User: The target is L-arabinolactonase from Microbacterium: MIDGAVLRLDPVHDAAPSIVRIGPWAAALRPRAGGGWVIAVKDGFVLADADLRLEREIRAFDDSRLRMNDGACATDGSFLCGTAGPGAVGYLFRLDPSGAVSVLADGISISNGLVADPLSEAMFYVDTATRRIDRLRLVGGVLAEREPFADLSTSEGLPDGIAADADGGVWVAMWGAGEVIRIGPDGRQDARIELPTPHVSACAFGGAQLEDLYITTSQQDLPRRDASAGALFRAQPGVRGVPTLPFEG

The starting nanobody, numbered sequentially along the chain: QVQLQESGGGLVQAGGSLRLSCAASGTTIGGRYLGWYRQAPGKEREFVATILSKRFTNYADSVKGRFTISRDNAKNTVYLQMNSLKPEDTAVYYCAVERNYYYSYFDNYDYWGQGTQVTVSS

All structures and binding effects here are computed, not measured in a laboratory.

Candidate one puts phenylalanine in place of binder Leu52, glycine in place of Tyr102 and leucine in place of Phe106. On the target, Leu52 touches Pro198, Phe106 touches Pro86 and Ile110, and Tyr102 lies against Leu158 and Trp175 while hydrogen-bonding to Asp160. How does predicted affinity change?

Model: It falls, and no reliable pose emerges. Losing Tyr102's ring and hydroxyl is a plausible cause, though the swaps aren't separated.

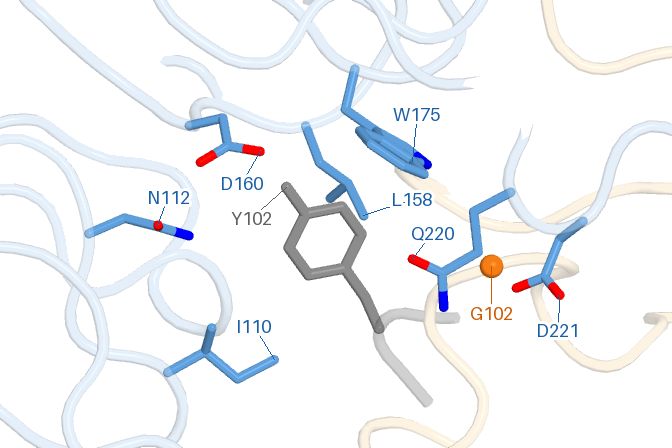
Glycine in place of Tyr102, overlaid on the earlier pose near target Asp160 and Trp175, with the old side chain gray, the new residue orange and target residues blue. These views use one predicted model apiece and draw its polar contacts as dashes; the discussion ignores those that don't recur across predictions.

User: Try lysine in place of Tyr33, arginine in place of Ser53 and histidine in place of Arg55. Tyr33 hydrogen-bonds to target His199, and Ser53 to target Gly176's backbone. Arg55 pairs with target Glu194 and bonds to the backbone of Ala177, Gly178 and Leu195. Keep or toss?

Model: Toss; predicted binding worsens sharply, leaving the pose uncertain. Histidine probably cannot reproduce arginine's reach and charge, but any of the three could contribute.

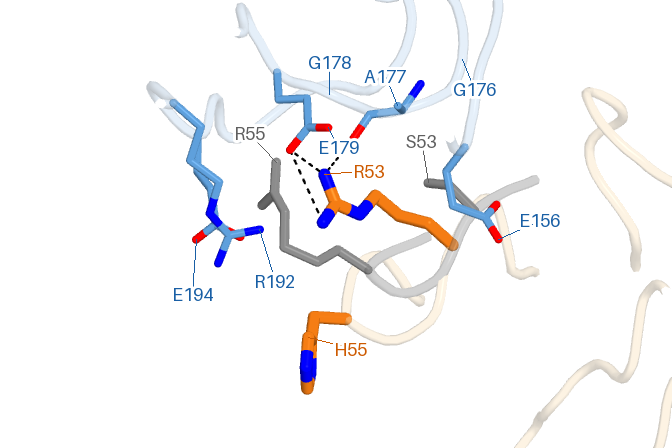
Arginine in place of Ser53 and histidine in place of Arg55, near target Gly176 and Glu194.

User: In the CDR3 loop, Tyr105 hydrogen-bonds to target Arg67 and touches Gly85. Does phenylalanine in its place weaken or strengthen the association?

Model: Neither, in the prediction, so the parent sequence stays. The ring rests against target Arg67, Ala84, Gly85 and Ile110, suggesting the hydroxyl is dispensable.

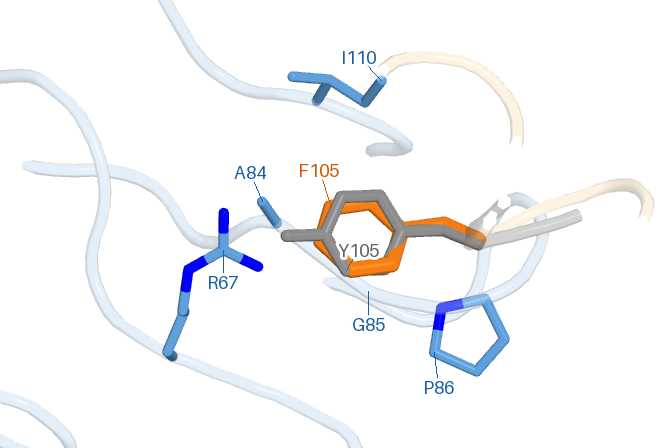
Phenylalanine in place of Tyr105, beside target Arg67 and Gly85.

User: In CDR2, Leu52 touches target Pro198, Lys54's backbone bonds to target Glu156, and Arg55 pairs with target Glu194. Describe predicted affinity with tyrosine, glycine and isoleucine in their respective places.

Model: It falls steeply, with no dependable pose. Isoleucine cannot supply Arg55's hydrogen bonds or salt bridge, though the other swaps may also hurt.

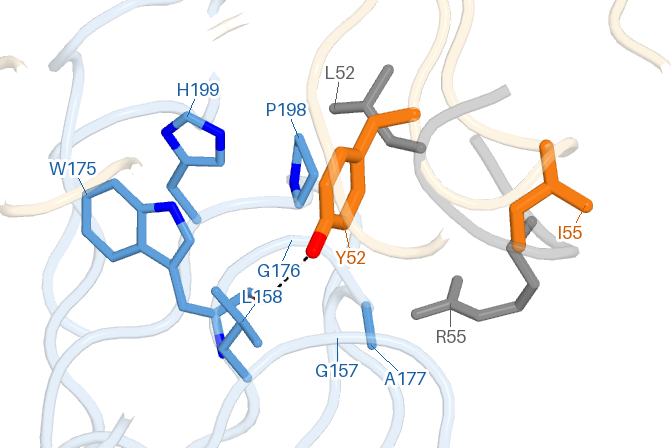
Tyrosine in place of Leu52 and isoleucine in place of Arg55, near target Ala177 and Pro198.

User: Tyrosine in place of Phe56, which lies against target Ala177, Gly178 and Pro196 through Pro198: keep or toss?

Model: Toss; modelled binding is far worse, and the pose is unresolved. One added hydroxyl is responsible, perhaps because this snug patch offers it neither room nor a partner.

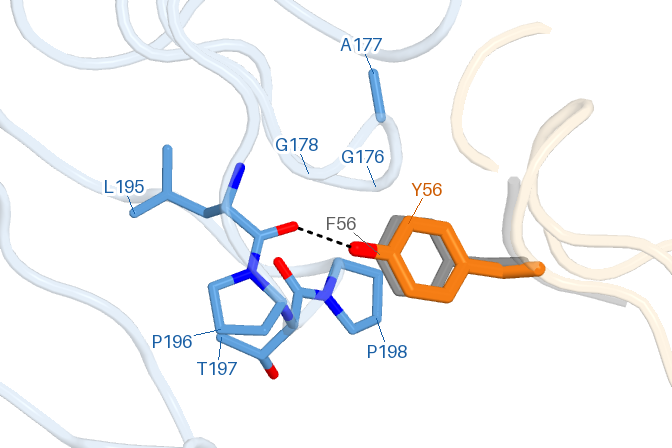
Tyrosine in place of Phe56, near target Gly178, Pro196 and Pro198.

User: Take alanine in place of Tyr33, isoleucine in place of Leu52 and asparagine in place of Ser53, which contact target His199, Pro198 and Gly176 respectively. Weaker or stronger?

Model: Weaker, as predicted. Ile52 touches target Gly176 and Pro198, and Asn53 retains the backbone bond, but Ala33 makes no lasting contact. The missing bond to target His199 may account for part of the loss.

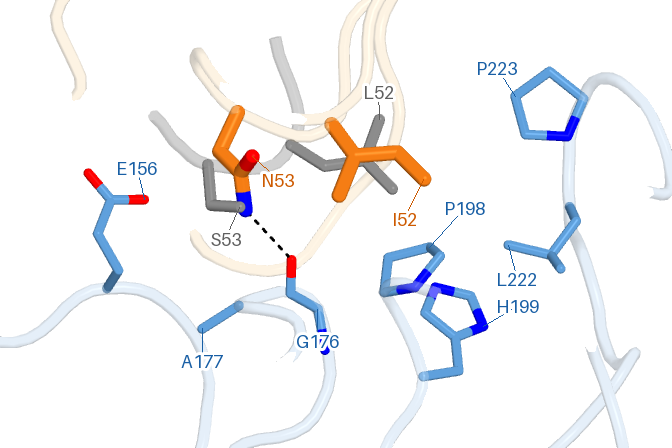
Isoleucine in place of Leu52 and asparagine in place of Ser53, near target Gly176 and Pro198.

User: Gly30 in CDR1 bonds through its backbone to target Arg131. What does isoleucine in its place do to predicted affinity?

Model: It rises greatly, and this becomes the parent sequence. The pose shifts: Ile30 meets target Leu158, binder Tyr102 gains a hydrogen bond to target Thr128, and binder Tyr103 reaches target Ile110. The added hydrophobic contact and reseating apparently outweigh the losses, including Arg55's salt bridge.

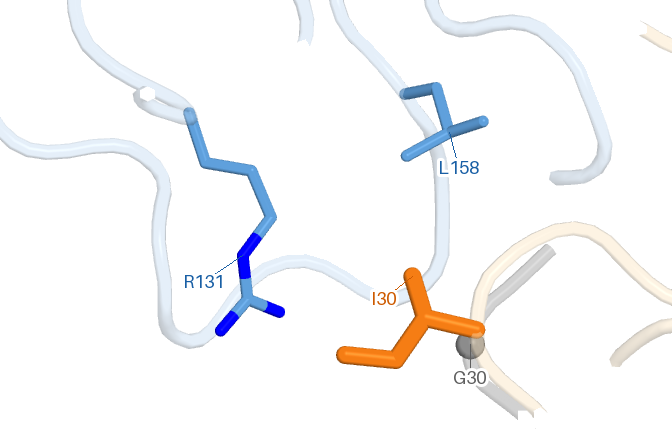
Isoleucine in place of Gly30, with the old binder overlaid on the new pose near target Arg131 and Leu158.

User: Isoleucine alone in place of Leu52, which now touches target Gly176 and Pro198: keep or toss?

Model: Toss; predicted binding worsens. Ile52 touches the same two residues, so the contacts don't explain the drop.

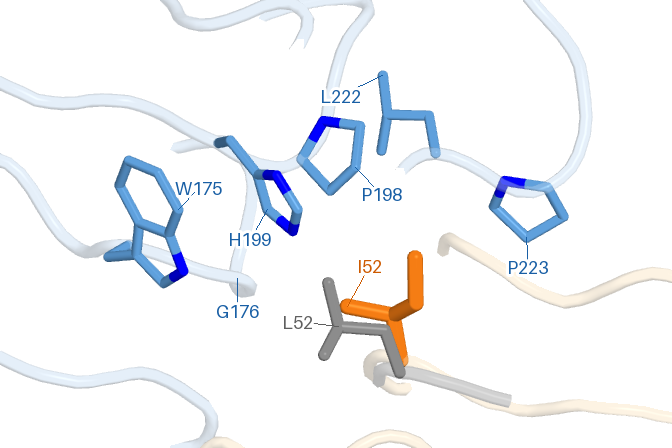
Isoleucine in place of Leu52, beside target Gly176 and Pro198.

User: Asn100 in CDR3 has no persistent target contact. Does serine in its place weaken or strengthen the association?

Model: It weakens it in the prediction. Ser100 gains a hydrogen bond to target Asp221, but binder Tyr33 loses its bond to target His199. The new bond may come at the expense of the surrounding fit.

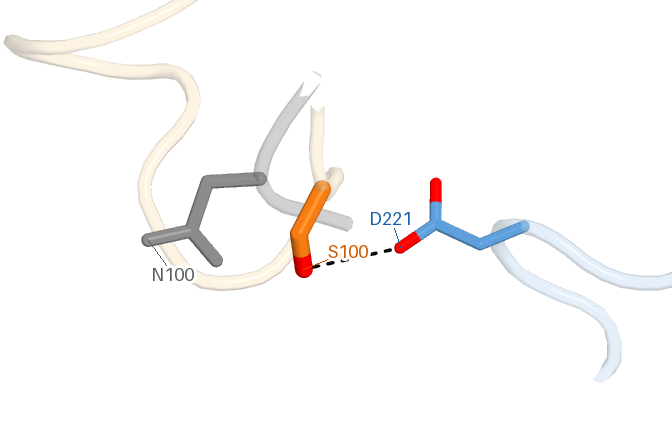
Serine in place of Asn100, near target Asp221.

User: Describe predicted affinity with serine in place of Thr50, which only grazes target Arg224.

Model: It falls sharply. Ser50 makes no consistent contact, Tyr33 again loses target His199, and Tyr103 leaves target Ile110. Threonine's methyl group may help position neighboring binder residues.

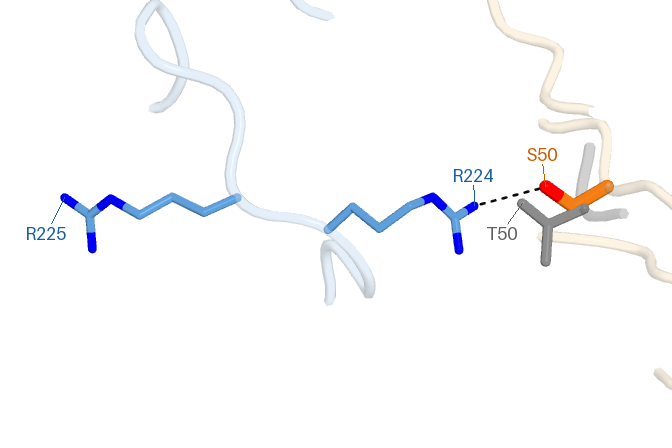
Serine in place of Thr50, near target Arg224 and Arg225.

User: Methionine in place of Gly31, which brushes target Leu158 and Trp175: keep or toss?

Model: Toss; computed binding is much worse. Met31 presses against target Gly157, Leu158, Trp175 and Gly176, yet the added contact doesn't pay. The space may be too tight, or the loop may need glycine's flexibility.

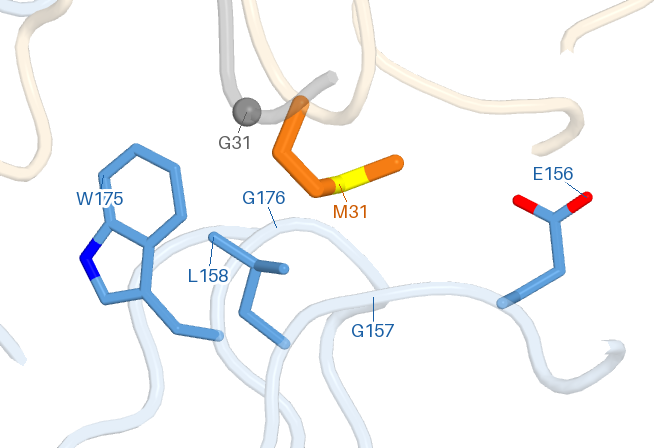
Methionine in place of Gly31, near target Leu158 and Trp175.

User: Consider isoleucine in place of Leu52, arginine in place of Lys54 and isoleucine in place of Glu98. Leu52 touches target Gly176 and Pro198, Lys54 contacts target Glu156, and Glu98 has no steady partner. Weaker or stronger?

Model: The predicted association is weaker. Arg54 forms a salt bridge with target Glu156, Ile52 adds target His199, and Ile98 stays unengaged. Binder Tyr102 and Tyr103 lose some packing, which may matter, but no single swap can be blamed.

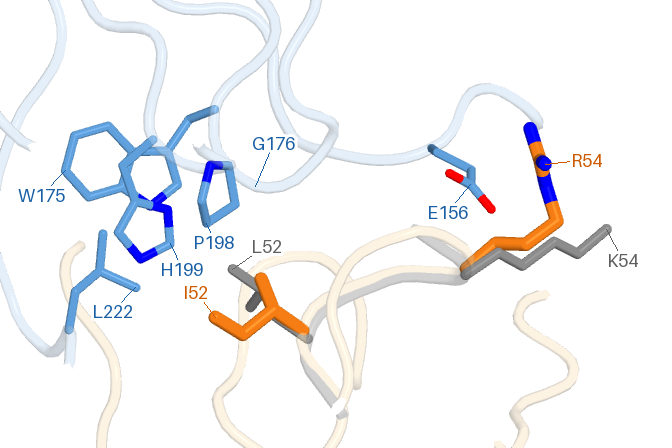
Isoleucine in place of Leu52 and arginine in place of Lys54, near target Glu156 and Pro198.

User: Try arginine in place of Lys54, aspartate in place of Asn58 and phenylalanine in place of Tyr105. Lys54 contacts target Glu156, Asn58 now lacks a stable partner, and Tyr105 skims target Lys42. How does predicted affinity change?

Model: It rises, and all three enter the parent sequence. Arg54 pairs with target Glu156, despite the like charge of target Arg192 nearby. Asp58 meets target Arg224, and Phe105 rests on target Arg67. Complementary charges plausibly help, though the credit belongs to the combination.

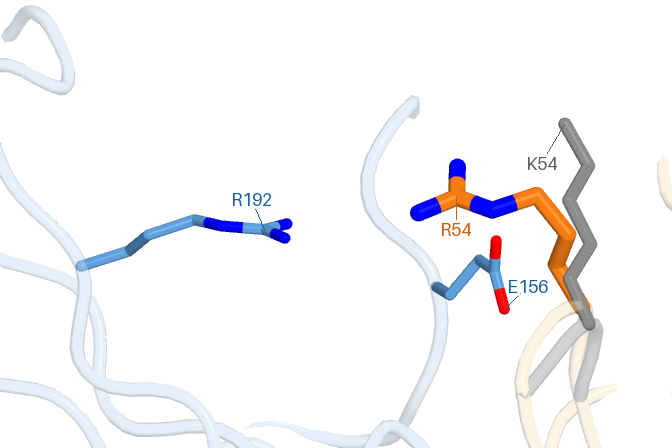
Arginine in place of Lys54, near target Glu156 and Arg192.

User: Now take isoleucine in place of Thr28, isoleucine in place of Leu52 and proline in place of Thr57. Only Leu52 has steady contacts, with target Gly176 and Pro198. Keep or toss?

Model: Keep; predicted binding improves, and the parent sequence takes all three. Ile52 adds target Trp175, while Ile28 and Pro57 make no lasting contact. Proline may stiffen CDR2. Since Ile52 alone scored worse earlier, any benefit from it would depend on its surroundings.

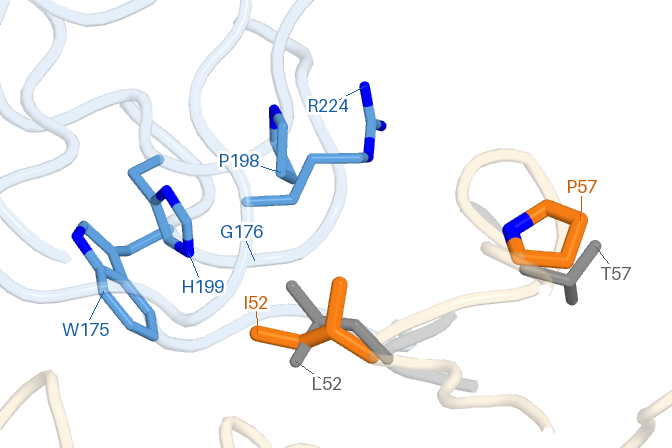
Isoleucine in place of Leu52 and proline in place of Thr57, near target Trp175 and Pro198.

User: Put tyrosine in place of Arg55, methionine in place of Phe56 and valine in place of Tyr102. On the target, Arg55 pairs with Glu194, Phe56 covers Pro196 through Pro198, and Tyr102 hydrogen-bonds to Asn112, Thr128 and Asp160. Weaker or stronger?

Model: Much weaker in the prediction, with no trustworthy pose. Three extensively engaged side chains go at once, so their individual costs are unknown.

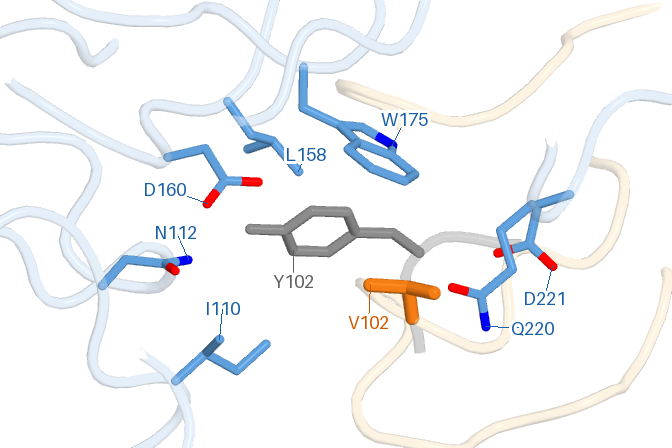
Valine in place of Tyr102, near target Asn112, Asp160 and Trp175.

User: Which design comes out best, and what does this target want?

Model: The best carries Ile28, Ile30, Ile52, Arg54, Pro57, Asp58 and Phe105, and is predicted to bind far better than the start: QVQLQESGGGLVQAGGSLRLSCAASGTIIIGRYLGWYRQAPGKEREFVATIISRRFPDYADSVKGRFTISRDNAKNTVYLQMNSLKPEDTAVYYCAVERNYYYSFFDNYDYWGQGTQVTVSS

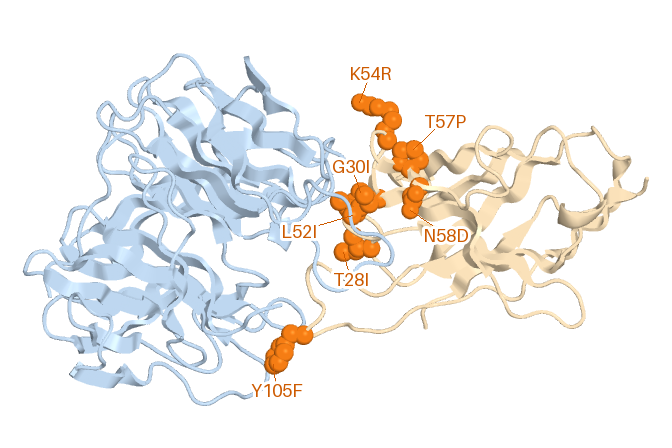
The final complex, with the target pale blue, the binder pale orange and side chains differing from the start as orange spheres.

The predictions favor a hydrophobic side chain at binder position 30 against target Leu158, the clearest single gain, and phenylalanine at 56 against target Pro196 through Pro198. They favor retaining Arg55 for target Glu194 and the nearby backbone, Tyr102 for target Asn112, Thr128 and Asp160, and Tyr33 for target His199, although these three change only alongside other swaps. Binder Tyr101 and Phe106 add aromatic packing on target Trp175 and Pro86 respectively, while Arg54 and Asp58 complement target Glu156 and Arg224.

They disfavor a hydroxyl on the ring at binder position 56, methionine's bulk at 31, and serine at 50 or 100. Extra contacts alone don't assure better predicted binding, and residues that scarcely meet the target can still matter greatly.